An isoleucine on a helix of the target, a transcriptional antiterminator from Shewanellaceae, sits amid the side chains of the nanobody we start from. Every structure and binding change here comes from computer prediction, and none from the bench.

Target sequence: MMTPYQPISCSLYDQIELACIKGKTIKIELLDGSEITAVPKTTETHSDKNEYLVLTNAEQEVSIRLDLIAMLHFCL

Starting nanobody: QVQLVESGGALVQPGGSLRLSCAASGFTVSSNIMRWYRQAPGKEREWVAGMYPGGRMTSYEDSVKGRFTISRDDARNTVYLQMNSLKPEDTAVYYCNVYIGRDYWGQGTQVTVSS

In silico complex, binder last:
């Protein structure tokens, strides 16, 4: 079973919104220490009632549950 | 079907103002992240401004901050880009964008700033 959804900080949520607005490649650090580099596109609430960050990498879509995100790095 | 149609591009002198429009159909602008991009001749398309649903957040490329304002009219399902204090380096084709399972773009509208 997936872990229960937990609210993320307002600061991290604002950074996620900003990243989606800019739509530039970013590096996302996950709570398990892994990293994903992709272009954030939007947030969505899925059928499980959890909120996800939707990103693309080479036109492939990836969704990450927001509460699994540790940090965003805005690559300039 | 998702469609975006930009308009309002014109030839204008430096220091002038223009308002661009992006008429949307097939989705509601108020429920989606809306973005403006521009592409100058020989350059890559670059992000200019974006707006999150509900009017919570807007953001701008540094070179246009304080000069450009993104806004929307929910009744007309239209997004605007108010462009003030225009400079020759603002010369480009301006595109409206939304992501709904894939990126959608309008045809673009040409803005030319020349003395």
């Amino acid at each position: 079973m997936m872990t229960p959804y937990q609210p993320i900080s307002c600061s991290l949520y604002d950074q996620i919104e900003l990243a989606c607005i800019k739509g530039k490649t970013i590096k996302i650090e996950l709570l398990d220490g892994s990293e994903i580099t992709a272009v954030p596109k939007t947030t969505e609430t899925h059928s499980d009632k959890n909120e996800y960050l939707v990103l693309t990498n080479a036109e492939q879509e990836v969704s990450i549950r927001l509460d699994l995100i540790a940090m965003l790095h805005f690559c300039l | 079907q998702v469609q975006l149609v930009e308009s309002g591009g014109a030839l204008v002198q430096p220091g002038g103002s223009l308002r661009l429009s992006c008429a949307a159909s097939g989705f509601t602008v108020s429920s989606n992240i809306m973005r403006w991009y521009r592409q100058a001749p020989g350059k890559e398309r670059e992000w200019v401004a974006g707006m999150y649903p509900g009017g919570r957040m807007t953001s701008y490329e540094d070179s246009v901050k304080g000069r450009f304002t993104i806004s929307r009219d929910d009744a007309r399902n239209t997004v605007y880009l108010q462009m003030n204090s225009l400079k020759p380096e603002d010369t480009a084709v301006y595109y409206c964008n939304v992501y709904i399972g894939r990126d959608y773009w309008g045809q673009g509208t040409q803005v030319t700033v020349s003395s």

Numbering runs sequentially along each chain, with no antibody scheme. That isoleucine, Ile21, meets the binder's Ile33, Trp47, Tyr52 and Met57, while binder Arg35 hydrogen-bonds to its backbone. Nearby, the binder's CDR3 loop reaches target strands bearing Lys41 and Glu61. Each mutant is made from and compared with the reference, the best design so far.

Binder Arg56 (CDR2) forms a salt bridge with target Glu17, and Ser59 (CDR2) grazes the helix. Tyr99 (CDR3) rests on target Lys41 and Thr56 and hydrogen-bonds to Glu61. How would R56P+S59L+Y99F change the interaction?

Result: It is predicted to weaken it greatly, leaving no reliable pose. Proline may strain the loop and phenylalanine lacks the bonding hydroxyl, but their effects cannot be separated.

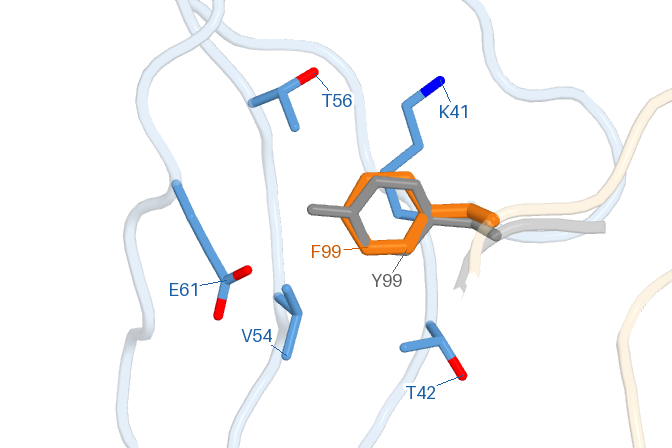
Y99F near target Lys41, Thr56 and Glu61, with the old side chain gray, the new one orange and target residues blue. Each close-up shows one of several predicted models, with close polar atoms joined by dashes; the text follows the consensus of the predictions, so the two can differ.

In CDR2, Gly50 brushes target Ile21, Arg56 pairs with Glu17, and Met57 lies across Asp14, Glu17, Leu18 and Ile21. Is G50M+R56H+M57R likely to hurt the interaction?

Result: Yes, it likely hurts it badly, and the modelled binder has no settled position. Added bulk and charge may suit this partly hydrophobic face poorly.

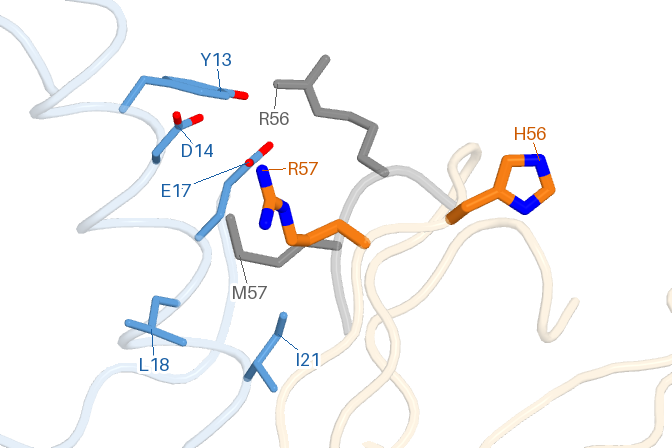
M57R and R56H, overlaid on the reference pose, by target Asp14, Glu17, Leu18 and Ile21.

Gly101 in CDR3 only just reaches target Glu61. How does G101R change binding?

Result: It boosts predicted binding, and this mutant becomes the reference. Arg101 forms salt bridges with target Glu44 and Glu61, so the gain probably comes from a long, positive side chain reaching an acidic patch.

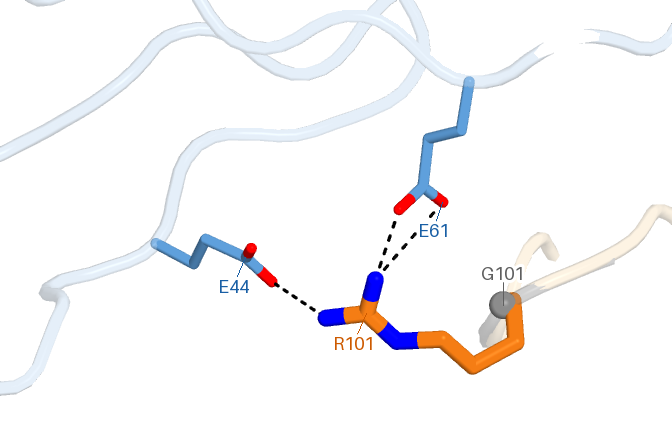
G101R with target Glu44 and Glu61.

Further along CDR3, Asp103 forms a salt bridge with target Lys41. Might the D103Q mutant bind more poorly?

Result: Yes, far poorer binding is expected, with no dependable pose. Glutamine is polar but neutral, which suggests that the negative charge matters.

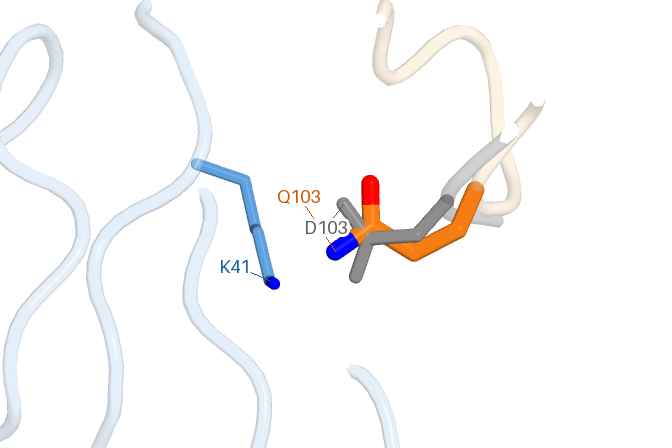
D103Q beside target Lys41.

Binder Tyr52 (CDR2) leans on target Glu17 and Ile21 and hydrogen-bonds to Thr43. Ser59 skims the helix, and Tyr99 lies on the strands. Does Y52P+S59G+Y99A reduce affinity?

Result: Yes, predicted affinity falls steeply, and the binder's placement is uncertain. Losing both aromatic rings plausibly strips away packing, while proline and glycine may also disturb CDR2.

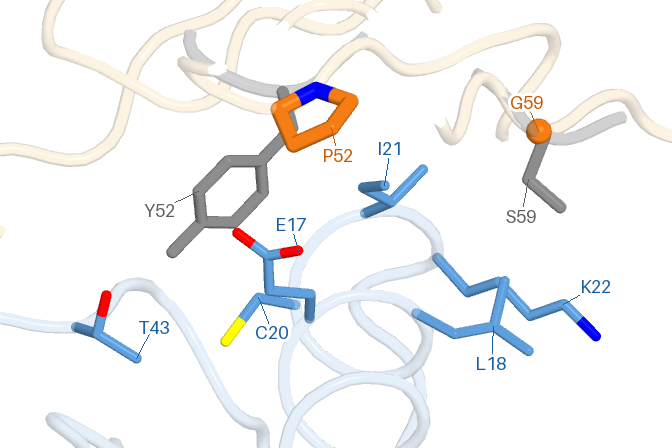
Y52P and S59G near target Glu17, Ile21, Lys22 and Thr43.

Arg35 in CDR1 hydrogen-bonds to the target backbone at Cys20, Ile21 and Lys41, while Tyr52 bonds to target Thr43 and Arg56 pairs with Glu17. How would R35F+Y52L+R56K change the interaction?

Result: It would weaken it, by the prediction. Phe35 and Leu52 sit against target Ile21 without the old hydrogen bonds, and Leu52 still meets Glu17, which Lys56 hardly reaches. Binder Ser59 settles onto Ile21, and Met57 leaves Glu17. Nonpolar contact apparently cannot repay the lost polar bonds.

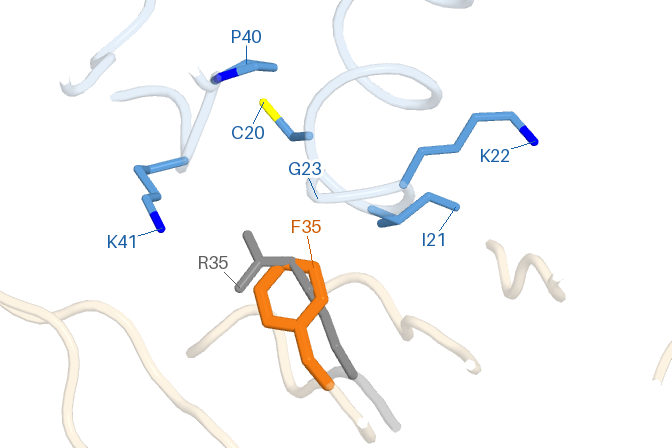
R35F among target Cys20, Ile21 and Lys41.

Ile33 in CDR1 nestles against target Cys20, Ile21 and Thr42. Could you say whether I33A is likely to hurt the interaction?

Result: No, the predicted interaction stays about the same, and the reference keeps Ile33. Ala33 only grazes target Ile21 and Lys41. Binder Arg35 trades its hydrogen bond to Ile21 for packing, Ser59 gains contact with Ile21 as Met57 loses it, and Tyr52 reaches Cys20. These shifts may compensate for the smaller side chain.

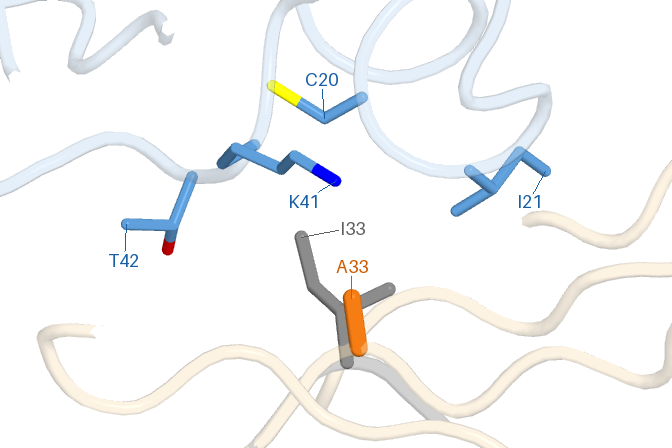
I33A with target Cys20, Ile21, Lys41 and Thr42.

Gly54 in CDR2 has no lasting contact with the target. Briefly, what does G54R do to binding?

Result: It leaves predicted binding about as is, and the edit is not kept. Arg54 merely brushes target Tyr13 and Glu51, probably too loosely for its charge to count.

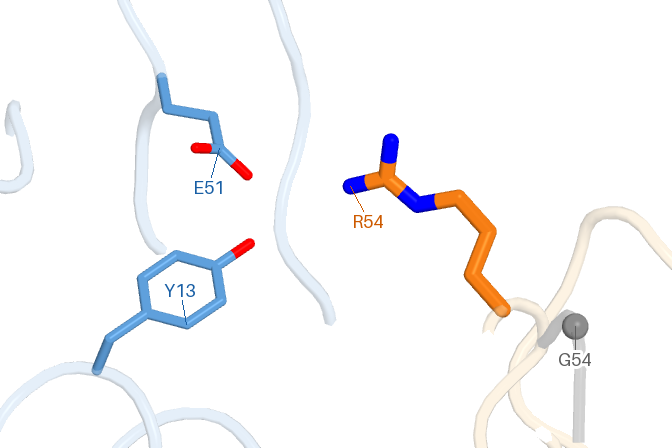
G54R near target Tyr13 and Glu51.

Return to binder Asp103, the partner of target Lys41. Might the D103A mutant be expected to bind more poorly?

Result: Yes, poorer binding is expected. Ala103 holds no stable contact, and binder Arg101 also loses its bridge to target Glu44. The missing charge is again the likely cause, though the contacts do not explain why alanine costs less than glutamine.

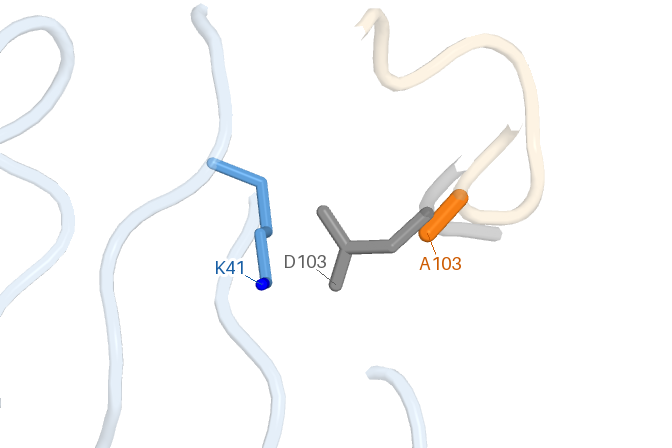
D103A beside target Lys41.

Binder Arg35 bonds to the target backbone, Arg101 to target Glu44 and Glu61, and Asp103 to Lys41. Does R35I+R101F+D103E reduce affinity?

Result: Yes, it sharply reduces computed affinity, and no trustworthy pose emerges. Hydrophobic replacements cannot make the arginines' polar bonds, a plausible cause. Glutamate's own effect at 103 remains unknown.

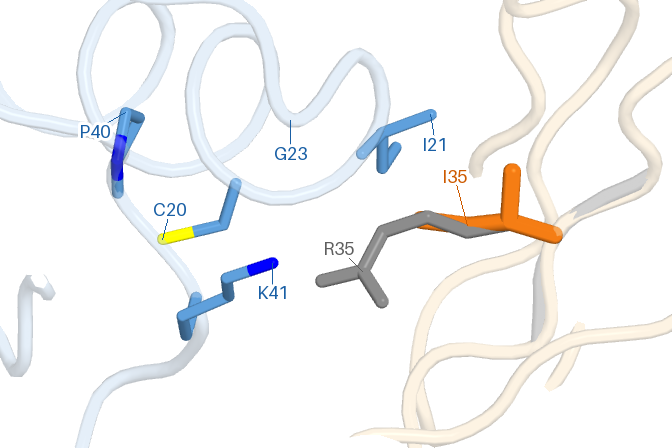
R35I, overlaid on the reference pose, near target Cys20, Ile21 and Lys41.

Binder Arg56 pairs with Glu17 on the target helix. How would R56K alone change the interaction?

Result: It is predicted to change little, so Arg56 stays. Lys56 makes the same salt bridge, which leaves open whether that bridge is needed. The earlier loss with R35F+Y52L+R56K now points more toward the other two edits.

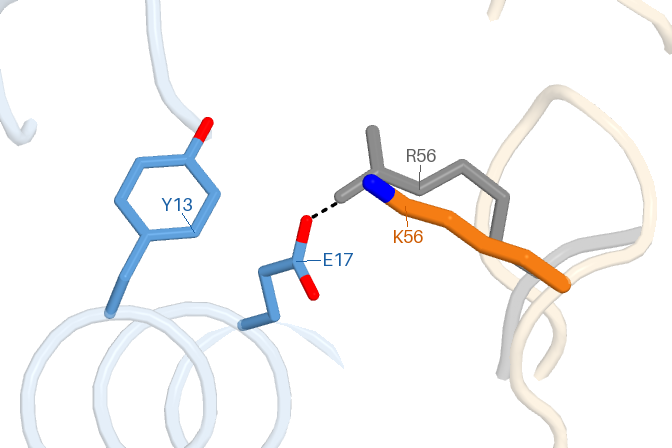
R56K with target Tyr13 and Glu17.

Binder Gly50 lies just within reach of target Ile21. Is G50Y likely to hurt the interaction?

Result: Yes, severe harm is predicted, with no clear pose. Glycine has no side chain, so it may leave room for Ile21 that a ring would fill.

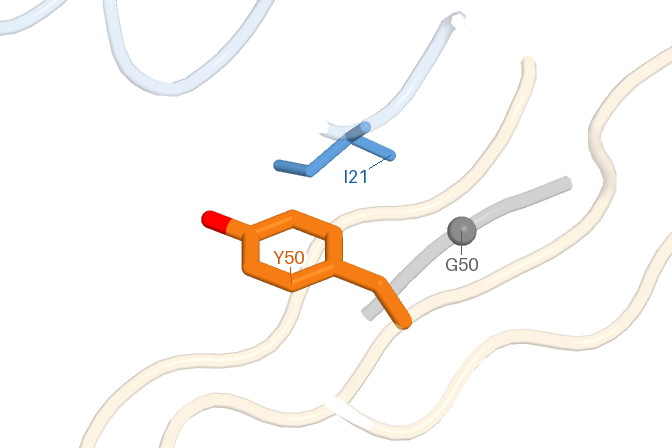
G50Y beside target Ile21.

Binder Asp103 offers its negative charge to target Lys41. In short, how does D103R change binding?

Result: It erodes predicted binding heavily, and the binder cannot be placed with confidence. Arginine probably repels the lysine, and like glutamine and alanine it gives up the salt bridge.

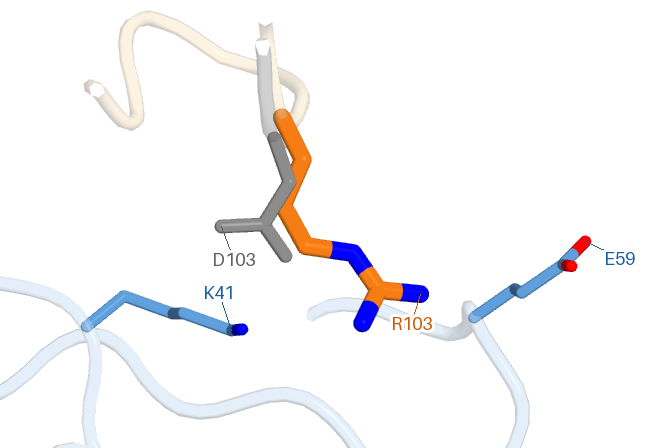
D103R near target Lys41 and Glu59.

Around target Ile21, binder Arg35 bonds to the backbone, Gly50 makes glancing contact and Tyr52 supplies packing. Might the R35Y+G50M+Y52K mutant bind more poorly?

Result: Yes, much poorer binding is expected, and the pose is unresolved. Crowding at 50 would fit the G50Y outcome, but lost bonds at 35 and 52 could also contribute.

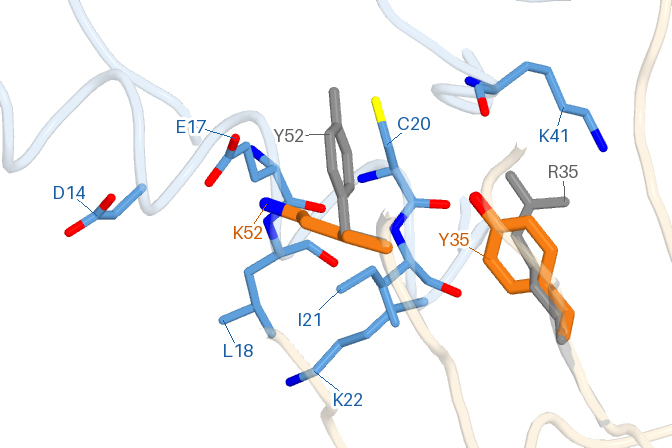
R35Y and Y52K, overlaid on the reference pose, by target Glu17, Cys20, Ile21 and Lys41.

Consider binder Gly50 again, in faint contact with target Ile21. Does G50H reduce affinity?

Result: Yes, modelled affinity drops a long way, without a credible pose. Histidine fares like tyrosine despite its different chemistry, which suggests a shortage of space.

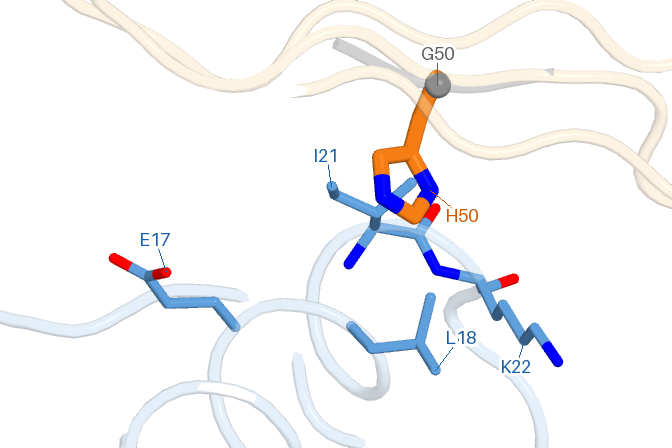
G50H, overlaid on the reference pose, near target Glu17, Leu18, Ile21 and Lys22.

Binder Met57 covers the target helix, Tyr99 hydrogen-bonds to target Glu61, and Arg101 bridges Glu44 and Glu61. How would M57Y+Y99F+R101G change the interaction?

Result: It is expected to weaken it drastically, and no firm pose appears. The mutant undoes the helpful G101R, removes a hydroxyl and swaps a flexible chain for a stiff ring, any of which may contribute.

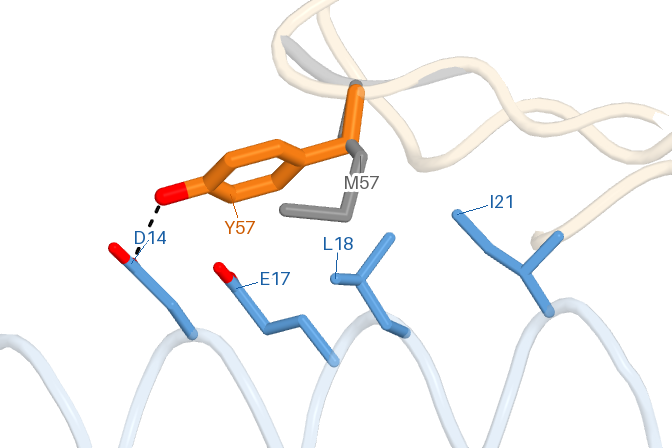
M57Y with target Asp14, Glu17, Leu18 and Ile21.

In CDR2, Pro53 and Thr58 make no consistent target contact, while Arg56 pairs with target Glu17. Could you say whether P53I+R56S+T58Q is likely to hurt the interaction?

Result: No, it is predicted to help greatly, and this mutant becomes the reference. Ile53 lightly touches target Thr42 and Thr43, Ser56 only skims Glu17, and Gln58 makes no lasting contact. These contacts do not explain the gain. The loop may sit more comfortably, but no single edit can take the credit.

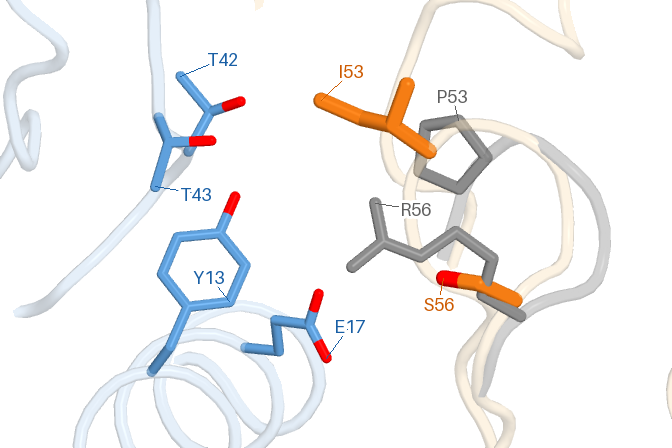
R56S and P53I near target Tyr13, Glu17, Thr42 and Thr43.

The best design overall carries P53I+R56S+T58Q+G101R. Its interface is modelled with confidence, and it is predicted to bind far better than the start.

Final nanobody: QVQLVESGGALVQPGGSLRLSCAASGFTVSSNIMRWYRQAPGKEREWVAGMYIGGSMQSYEDSVKGRFTISRDDARNTVYLQMNSLKPEDTAVYYCNVYIRRDYWGQGTQVTVSS

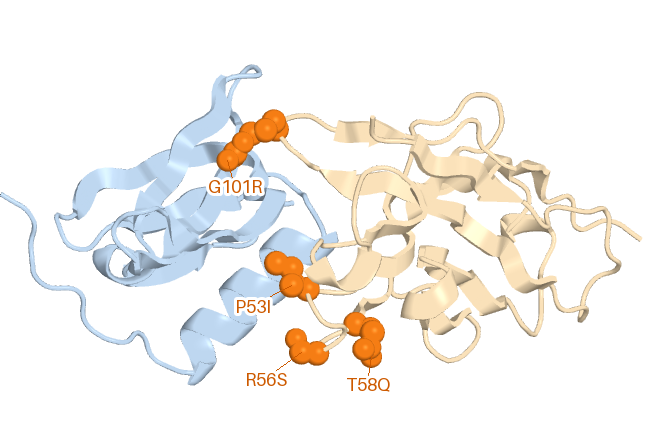
The whole final complex, with the target pale blue, the binder pale orange and side chains that differ from the start as orange spheres.

The predictions favor a binder that surrounds target Ile21 with aromatic and hydrophobic side chains, here Trp47, Tyr52 and Met57, while Arg35 hydrogen-bonds to the target backbone. Support for those choices comes only from contacts and combined edits. On the strands, they favor complementary charges: binder Arg101 for target Glu44 and Glu61, and Asp103 for Lys41, with Tyr99 packing alongside.

Binder positions 33, 54 and 56 appear more forgiving, and the best design does without the salt bridge to target Glu17. The predictions argue against a bulky residue in place of Gly50, a neutral or positive one at 103, and stripping several polar contacts at once.